Designing a minibinder for an ArsR family regulator

The target is an ArsR family DNA-binding transcriptional regulator from Cohaesibacter.

Target sequence: MNNDATIITKDRERAPQDLAPLNACEQVDALSRLSALSQPTRLEAFRILARAGQTGMRAGELARELATRHNTLSTHLAILQNAGLIRSERGGRNVTYFIEPGGLEALLLFLDQTCRKMIPACEQPEGVSRARENCSEEAQ

Starting binder sequence: SSEWAKESRAEARELAKRFDSEEKREAFLAKVERLIDRLKKLFDNQQNNQQAPEFALGLLEAAINYLASKMLS

Predicted structure:
Amino acid sequence: MNNDATIITKDRERAPQDLAPLNACEQVDALSRLSALSQPTRLEAFRILARAGQTGMRAGELARELATRHNTLSTHLAILQNAGLIRSERGGRNVTYFIEPGGLEALLLFLDQTCRKMIPACEQPEGVSRARENCSEEAQ
Amino acid sequence: SSEWAKESRAEARELAKRFDSEEKREAFLAKVERLIDRLKKLFDNQQNNQQAPEFALGLLEAAINYLASKMLS
């Protein structure tokens, strides 16, 4: 009979991955995703799929929501899919579309890195690391 | 003032109520604020463009819903 007041369950922790700068291929991929989203029908399709979440939406329903013919929609969805923004699954004769998590996360990371370039160093604490390091480390 | 930023903040705050920890709520809302700030700077630094509010709202809506769904599951 175990009367220990607490079974201390150590959370199995994974170190959060360090923030890594985007390489040139990742920046090109992010710009491709932005280009794919800059067309009104594709942007609206993307918004509809985001609201559908993990349920997704079948191709026929998506065409009806957009008031768009199936082959025109198919071209738009291919562009989004090639940019890595959406994915599809075939279930019998139906094709269901979903947001592609990796593509959206990569785009969000690109936006985060853009902000870091506009803010010198990490955060801008008032006159702390920049002034101190310049005074003490440089022998000029 | 930007109407898309106000709408995005309102949606994010509502979704944040679903999180089970203050740390997750703060992390989620901080990400949303950074995205809003970056989109404002991007559009301010480029040509002003009447398509920018629709693009910003669409992207933020998708990101907010996806991030919330991922953090809740």
């Amino acid at each position: 009979m175990n009367n220990d007041a607490t079974i201390i369950t150590k959370d199995r922790e994974r170190a959060p991955q360090d923030l890594a700068p985007l390489n040139a291929c990742e920046q090109v991929d992010a710009l491709s995703r932005l280009s794919a989203l800059s067309q009104p029908t594709r942007l609206e399709a993307f918004r509809i799929l985001a609201r559908a979440g993990q349920t997704g939406m079948r191709a026929g329903e998506l065409a009806r929501e957009l008031a768009t013919r199936h082959n025109t929609l198919s071209t738009h969805l291919a562009i989004l899919q090639n940019a890595g923004l959406i994915r599809s699954e075939r279930g019998g004769r139906n094709v269901t579309y979903f947001i592609e998590p990796g593509g959206l996360e990569a785009l969000l990371l690109f936006l985060d890195q853009t902000c870091r370039k506009m803010i010198p160093a990490c955060e801008q604490p008032e006159g702390v690391s920049r002034a101190r390091e310049n005074c003490s480390e440089e022998a000029q | 003032s930007s109407e898309w930023a106000k709408e995005s903040r309102a949606e994010a705050r509502e979704l944040a109520k679903r999180f089970d920890s203050e740390e997750k709520r703060e992390a989620f809302l901080a990400k949303v604020e950074r995205l809003i700030d970056r989109l404002k700077k991007l559009f301010d630094n480029q040509q002003n463009n009447q398509q920018a509010p629709e693009f910003a709202l669409g992207l933020l809506e998708a990101a907010i819903n996806y991030l919330a769904s991922k953090m809740l599951s």

The structures and outcomes described here were computed with a structural model, and these predictions have not been checked by measurement.

1. The first design made the replacement D37E in the binder's second helix. The model could not place the starting binder reliably on the target, so D37 had no known partner. Predicted affinity was essentially unchanged. E37, a longer side chain with the same charge, found no lasting contact, and the starting sequence remained the template.

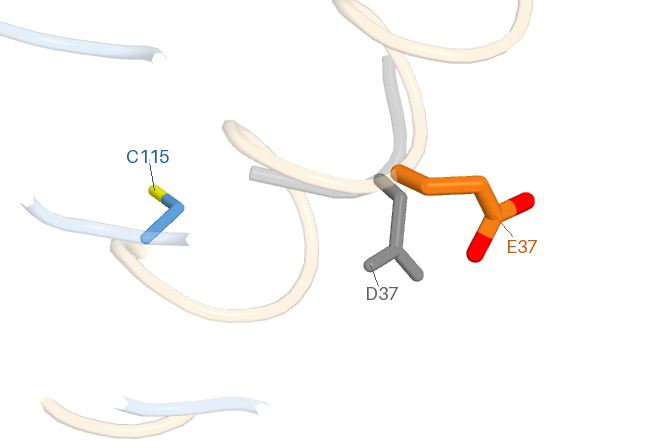
D37E near target C115, with the old side chain in gray, the new one in orange and target residues in blue. Only one of the repeated predictions is pictured each time, with dashes for its possible hydrogen bonds; the text counts only contacts that most of the models share.

2. E54H/A62L changed two positions in the binder's third helix, removing a negative charge and enlarging a small side chain. Neither original residue had an established contact. Predicted affinity was lower, and the pair was dropped. This design's placement was also uncertain, leaving no contacts to explain the decrease.

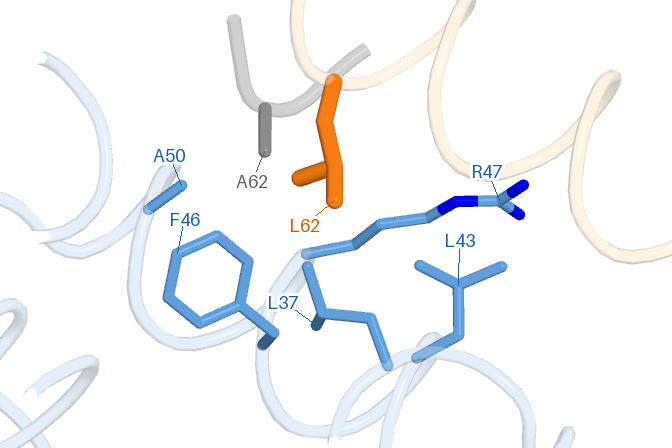
A62L with target L37, L43, F46, R47 and A50.

3. R34H put a shorter, mostly neutral ring in place of a second-helix arginine whose partners were unknown. Predicted affinity stayed about level. The binder still had no well-defined position on the target, and the template kept R34.

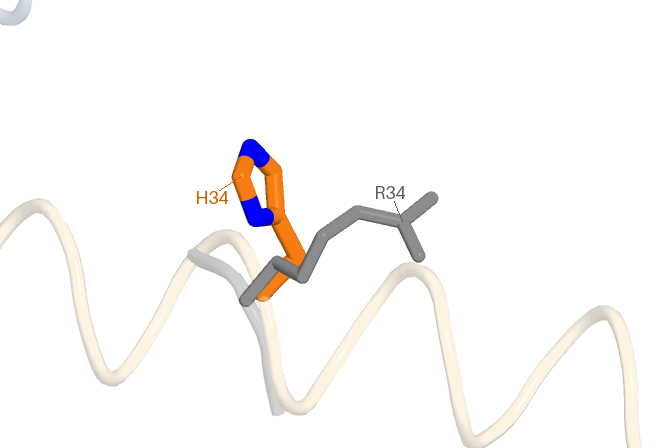
R34H, with the template overlaid on this design's pose and no target residue close enough to be drawn.

4. E54L/N65S made one third-helix position hydrophobic and shortened another, neither with known contacts. The design was expected to bind about as well as the template. Its placement remained unresolved, so little could be learned about either site, and neither replacement was kept.

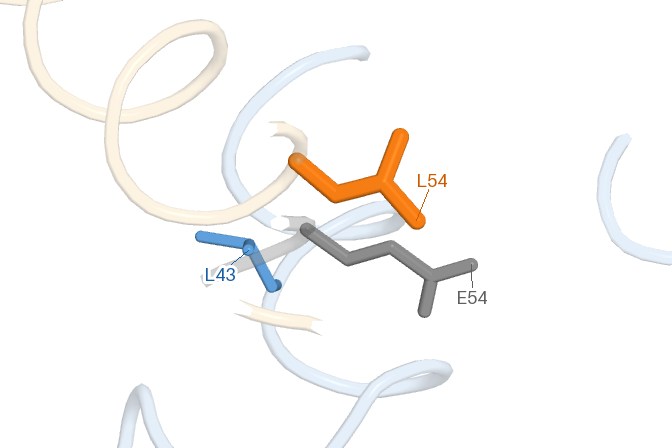
E54L beside target L43.

5. R38T/Y66F shortened a charged residue in the second helix and removed a hydroxyl in the third, again at sites with no established partners. Predicted affinity increased greatly, and the binder now took a definite position. Its T38 rested against target L111 and C115, while F66 lay against target P101, L104 and E105. These largely nonpolar patches probably suited a compact threonine and a plain aromatic ring, which cost less to bury than a charge or a phenol. The share due to each replacement was unknown. This design became the template.

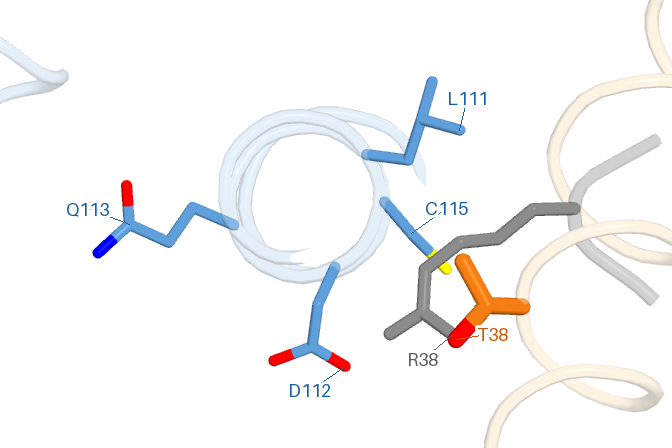
R38T with target L111, D112, Q113 and C115.

6. K6D reversed a charge in the binder's first helix, where K6 made no persistent contact with the target. The result was expected to be a weaker binder. D6 made no such contact either, so the interface did not explain the loss, although aspartate's poor helix-forming tendency may have contributed. The template kept K6.

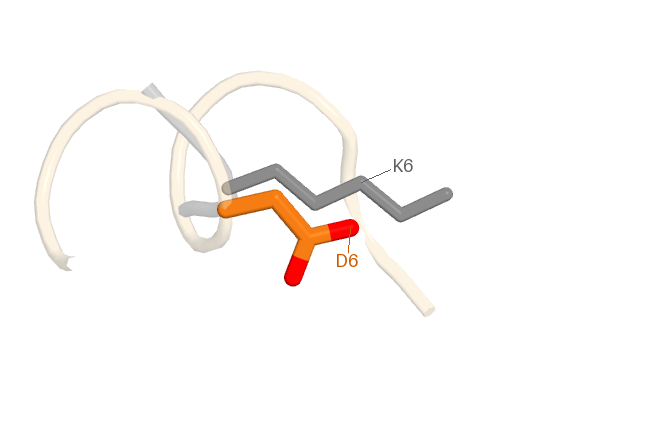
K6D, with no target residue close enough to be drawn.

7. L59I/N65M altered the third helix. Binder L59 lightly brushed target L37, L43, L104, L107, L108 and L111, and binder N65 leaned on target A50 and R51. Predicted affinity was much lower, and the model could no longer place the binder with any certainty. The leucine-rich hollow around position 59 may have been sensitive to side-chain shape, but methionine at 65 could also have been responsible. Both were discarded.

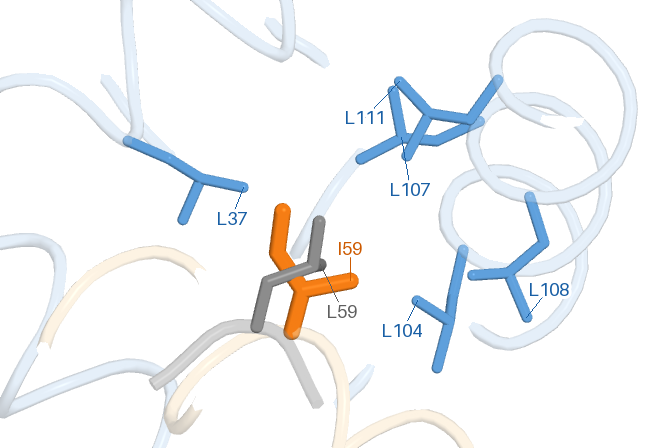
L59I among target L37, L104, L107, L108 and L111.

8. K41Y replaced a second-helix lysine that lay along target C115 and I119. Predicted affinity decreased. Y41 met target M118 instead, while binder L42 lost its contact with target L111 and binder L67 gained one with target L108. The ring may have fitted this spot less well than lysine's slender chain, unsettling its neighbor. K41 stayed.

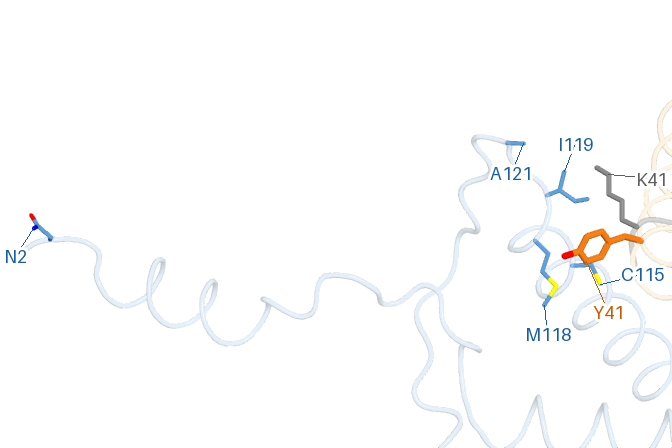
K41Y with target N2, C115, M118, I119 and A121.

9. L35I/K41E changed two second-helix residues, L35, which touched target L108, and K41, which touched target C115 and I119. This design was expected to be a far weaker binder, and its position on the target became unclear. Glutamate offered a shorter nonpolar stem and the opposite charge, which may have suited that patch poorly, but this design alone could not separate the two replacements. The template was unchanged.

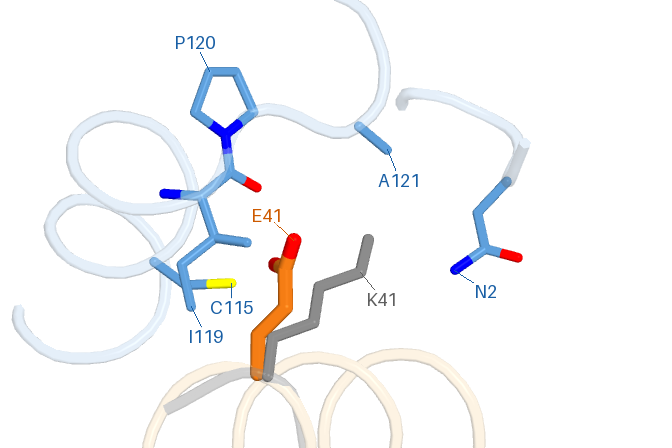
K41E, overlaid on the template's pose, with target N2, C115, I119, P120 and A121.

10. K6D/K41E turned two binder lysines into acids, one away from the interface and one against target C115 and I119. Predicted affinity decreased sharply, again without a reliable placement, and the pair was rejected. K6D alone had caused a smaller loss and preserved a defined complex, which pointed to K41E as the source of the extra damage.

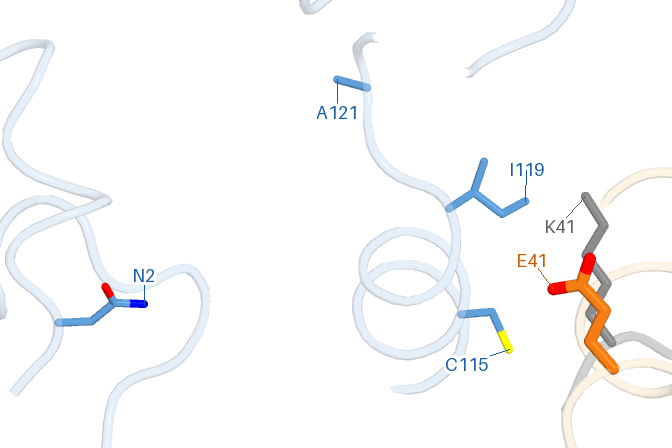
K41E with target N2, C115, I119 and A121.

11. L35I/Q46E combined a replacement at the leucine touching target L108 with one in the loop after the second helix, where binder Q46 had no regular partner. Predicted affinity was higher. Neither I35 nor E46 held a lasting contact, but the binder shifted and its F55 gained contact with target S38. The benefit may have been indirect, and could not be assigned to either replacement. It also suggested that K41E had been the main problem in design 9. Both replacements entered the template.

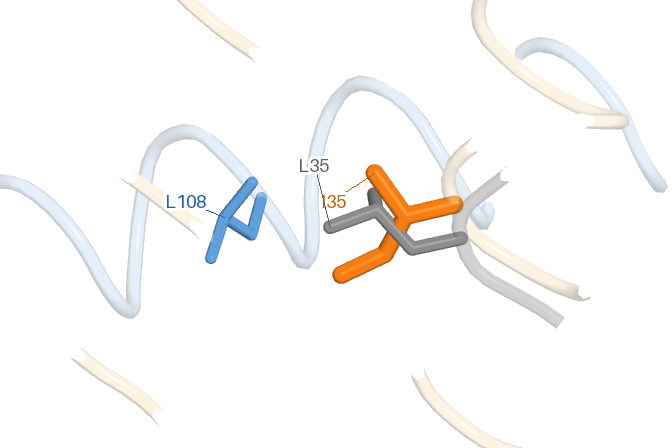
L35I beside target L108.

12. L39F/L59M changed a leucine in each of the second and third helices. Binder L39 just reached target L111, and L59 grazed target L37, L43, L104, L107 and L111. Predicted affinity was far lower. F39 sat more firmly against target L111, M59 pressed on target L37 and L43, and binder F66 reached target I99. These closer contacts did not explain the loss, though the new shapes may have strained the fit between the helices. Both leucines were retained.

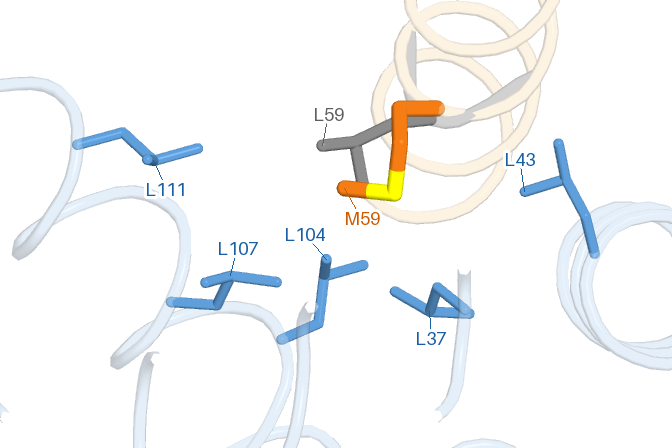
L59M among target L37, L43, L104, L107 and L111.

13. T38H replaced the binder threonine resting against target L111 and C115. A much weaker binder was predicted, with no dependable placement on the target. Histidine is bulkier than threonine, as was the starting arginine, so the likely explanation was that this site had room only for a small side chain. T38 was kept.

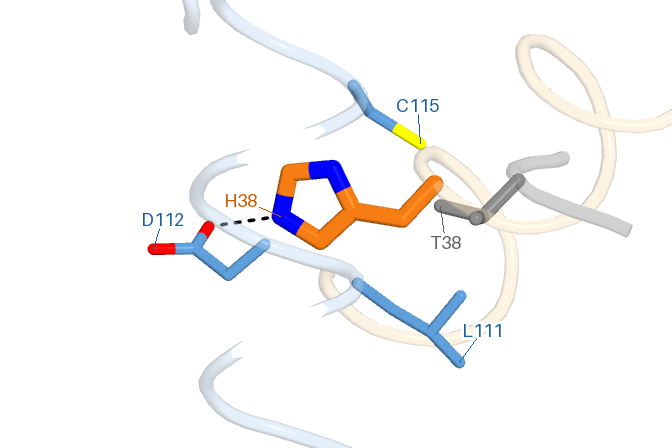
T38H with target L111, D112 and C115.

14. D37S/E54H removed two acids from the binder. D37 had no consistent partner, and E54 only skimmed target L43. Predicted affinity decreased markedly. The binder shifted, yet S37 still had no partner and H54 still skimmed the same leucine, so the contacts gave no clear reason. E54H had also been part of a weaker prediction in design 2, but was never tested alone. The template stood.

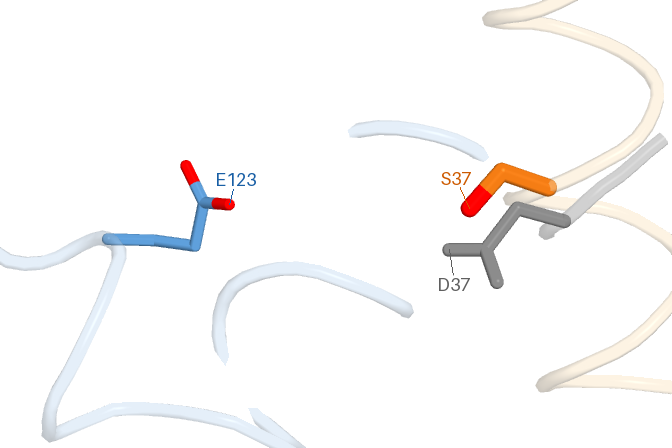
D37S near target E123.

15. D37T/K41R changed two residues a turn apart in the second helix. Binder D37 had no stable contact, while K41 now lay against target C115. The design was expected to be a much weaker binder. In a shifted complex, T37 brushed target C122, R41 lay against target I119, and binder L42 lost target L111. That last contact had also vanished with K41Y, hinting that a bulkier group at 41 disturbed the helix's seating, though D37T may have contributed. Neither was kept.

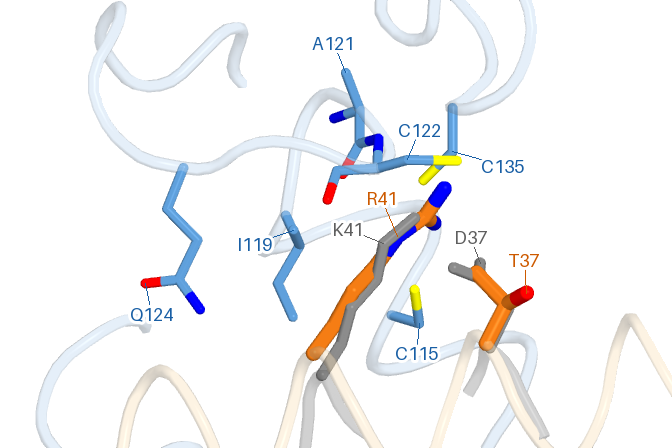
K41R and D37T, with the template overlaid on this design's pose, near target C115, I119, A121, C122, Q124 and C135.

16. G58Q/A62Y enlarged two small residues in the third helix. Binder G58 lay just within reach of target L43 and R47, and A62 touched target F46. Predicted affinity was substantially lower, and the model found no convincing arrangement for the complex. The helix ran close to the target here, so glutamine, tyrosine or both probably needed more room than was available. The pair was set aside.

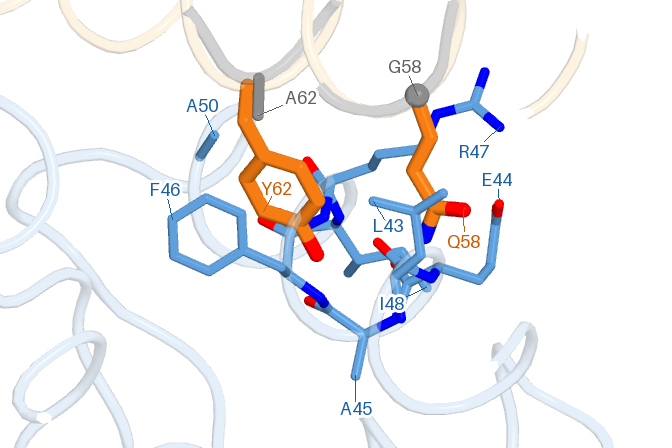
A62Y and G58Q, overlaid on the template's pose, with target L43, F46, R47 and A50.

17. F55Q/K70R changed opposite ends of the third helix. Binder F55 covered target L34, L37 and S38, and K70 formed a salt bridge with target E105. Predicted affinity decreased steeply, and the binder's placement became uncertain. Arginine could in principle preserve the salt bridge, so exchanging the aromatic ring for a polar amide on a mostly hydrophobic patch seemed the likelier cause. The template kept both original residues.

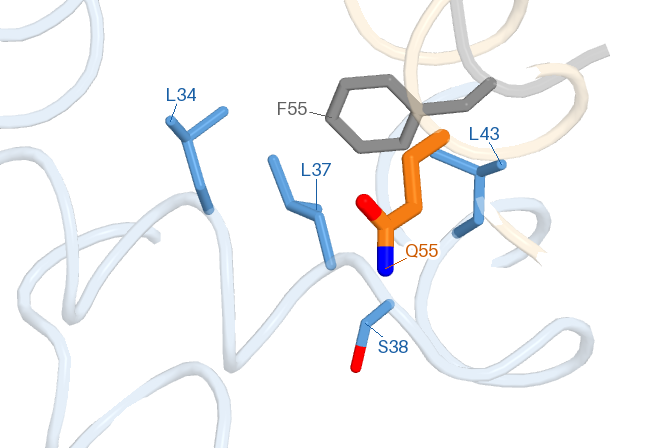
F55Q with target L34, L37, S38 and L43.

18. F55M/L59V replaced the binder phenylalanine on target L34, L37 and S38 and the leucine loosely surrounded by target leucines. This was expected to be a far weaker binder. M55 kept the same partners, while V59 lightly touched target L34, L37 and L111. As the binder shifted, its T38 gained a hydrogen bond to the backbone of target L111 but lost target C115. Binder L39 took over from L42 against target L111, F66 reached target L108, and R34 moved away from the like charge of target R116. The gains apparently could not offset the losses, perhaps because the smaller side chains filled the hydrophobic surface less well. Both were dropped.

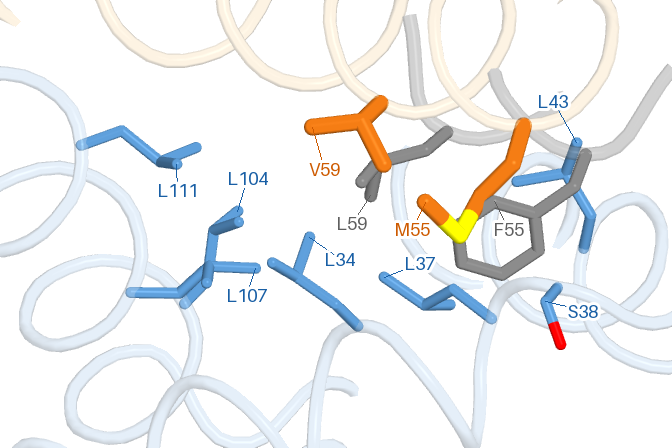
F55M and L59V with target L34, L37, S38, L43, L104, L107 and L111.

19. A62I enlarged the third-helix alanine that touched target F46. Predicted affinity increased. I62 kept that contact and also reached target R47 and L104. The binder shifted, so that its K31 formed a salt bridge with target D112, I35 met target L111, and T38 hydrogen-bonded to the backbone of target L111. Meanwhile, binder L42 left target L111, and N65 left target A50 and R51. Isoleucine probably filled space that alanine left empty. Shape may have mattered too, since leucine and tyrosine here had accompanied weaker predictions, although only alongside other replacements. A62I was kept.

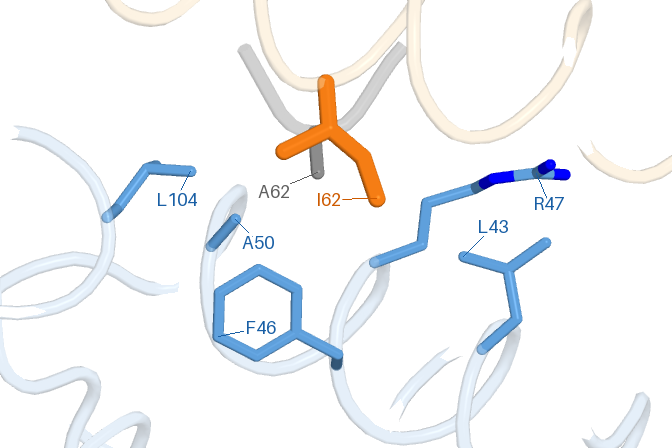
A62I with target L43, F46, R47, A50 and L104.

Design 19 was the best overall. It carried L35I/R38T/Q46E/A62I/Y66F, had a confidently modelled interface, and was expected to be a much stronger binder than the starting sequence.

Final binder sequence: SSEWAKESRAEARELAKRFDSEEKREAFLAKVERIIDTLKKLFDNEQNNQQAPEFALGLLEIAINFLASKMLS

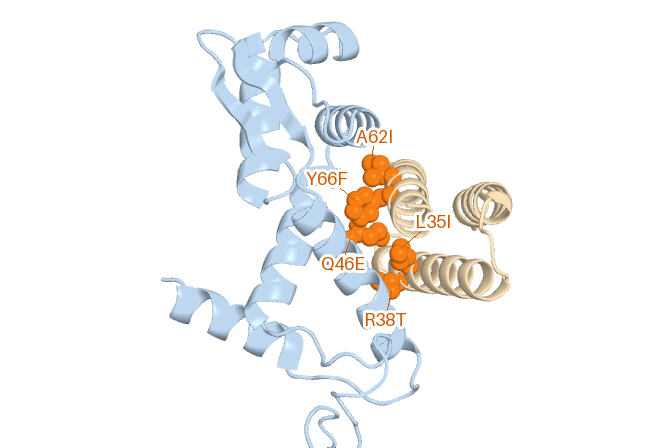
The final complex, with the target in pale blue, the binder in pale orange and side chains that differ from the start as orange spheres.

For this target, the predictions favor a binder whose second and third helices cover a leucine-rich surface. On the third helix, they favor aromatic F55 over target L34, L37, S38 and L43, and branched, hydrophobic I62 against target F46, R47 and L104. Binder F66 covered target P101, L104, E105 and L108, with A63 and L67 also meeting that last leucine. On the second helix, I35 met target L111, and the predictions favor a small polar residue at 38, where threonine touched target L111 and T114 and hydrogen-bonded to the backbone of target L111 and C115.

Complementary charges bordered this core in the final model. Binder K31 and R34 paired with target D112, binder E61 with target R47 and R51, and binder K70 with target E105, although no design isolated the value of these salt bridges.

The predictions argue against bulk at binder position 38 and against exchanging K41 for tyrosine or an acid. With less certainty, because the replacements came in pairs, they also favor keeping F55 and L59 and avoiding large side chains at 58 together with 62. Extra contacts alone were no guarantee of higher predicted affinity, and a careful match of size and shape appeared to matter more.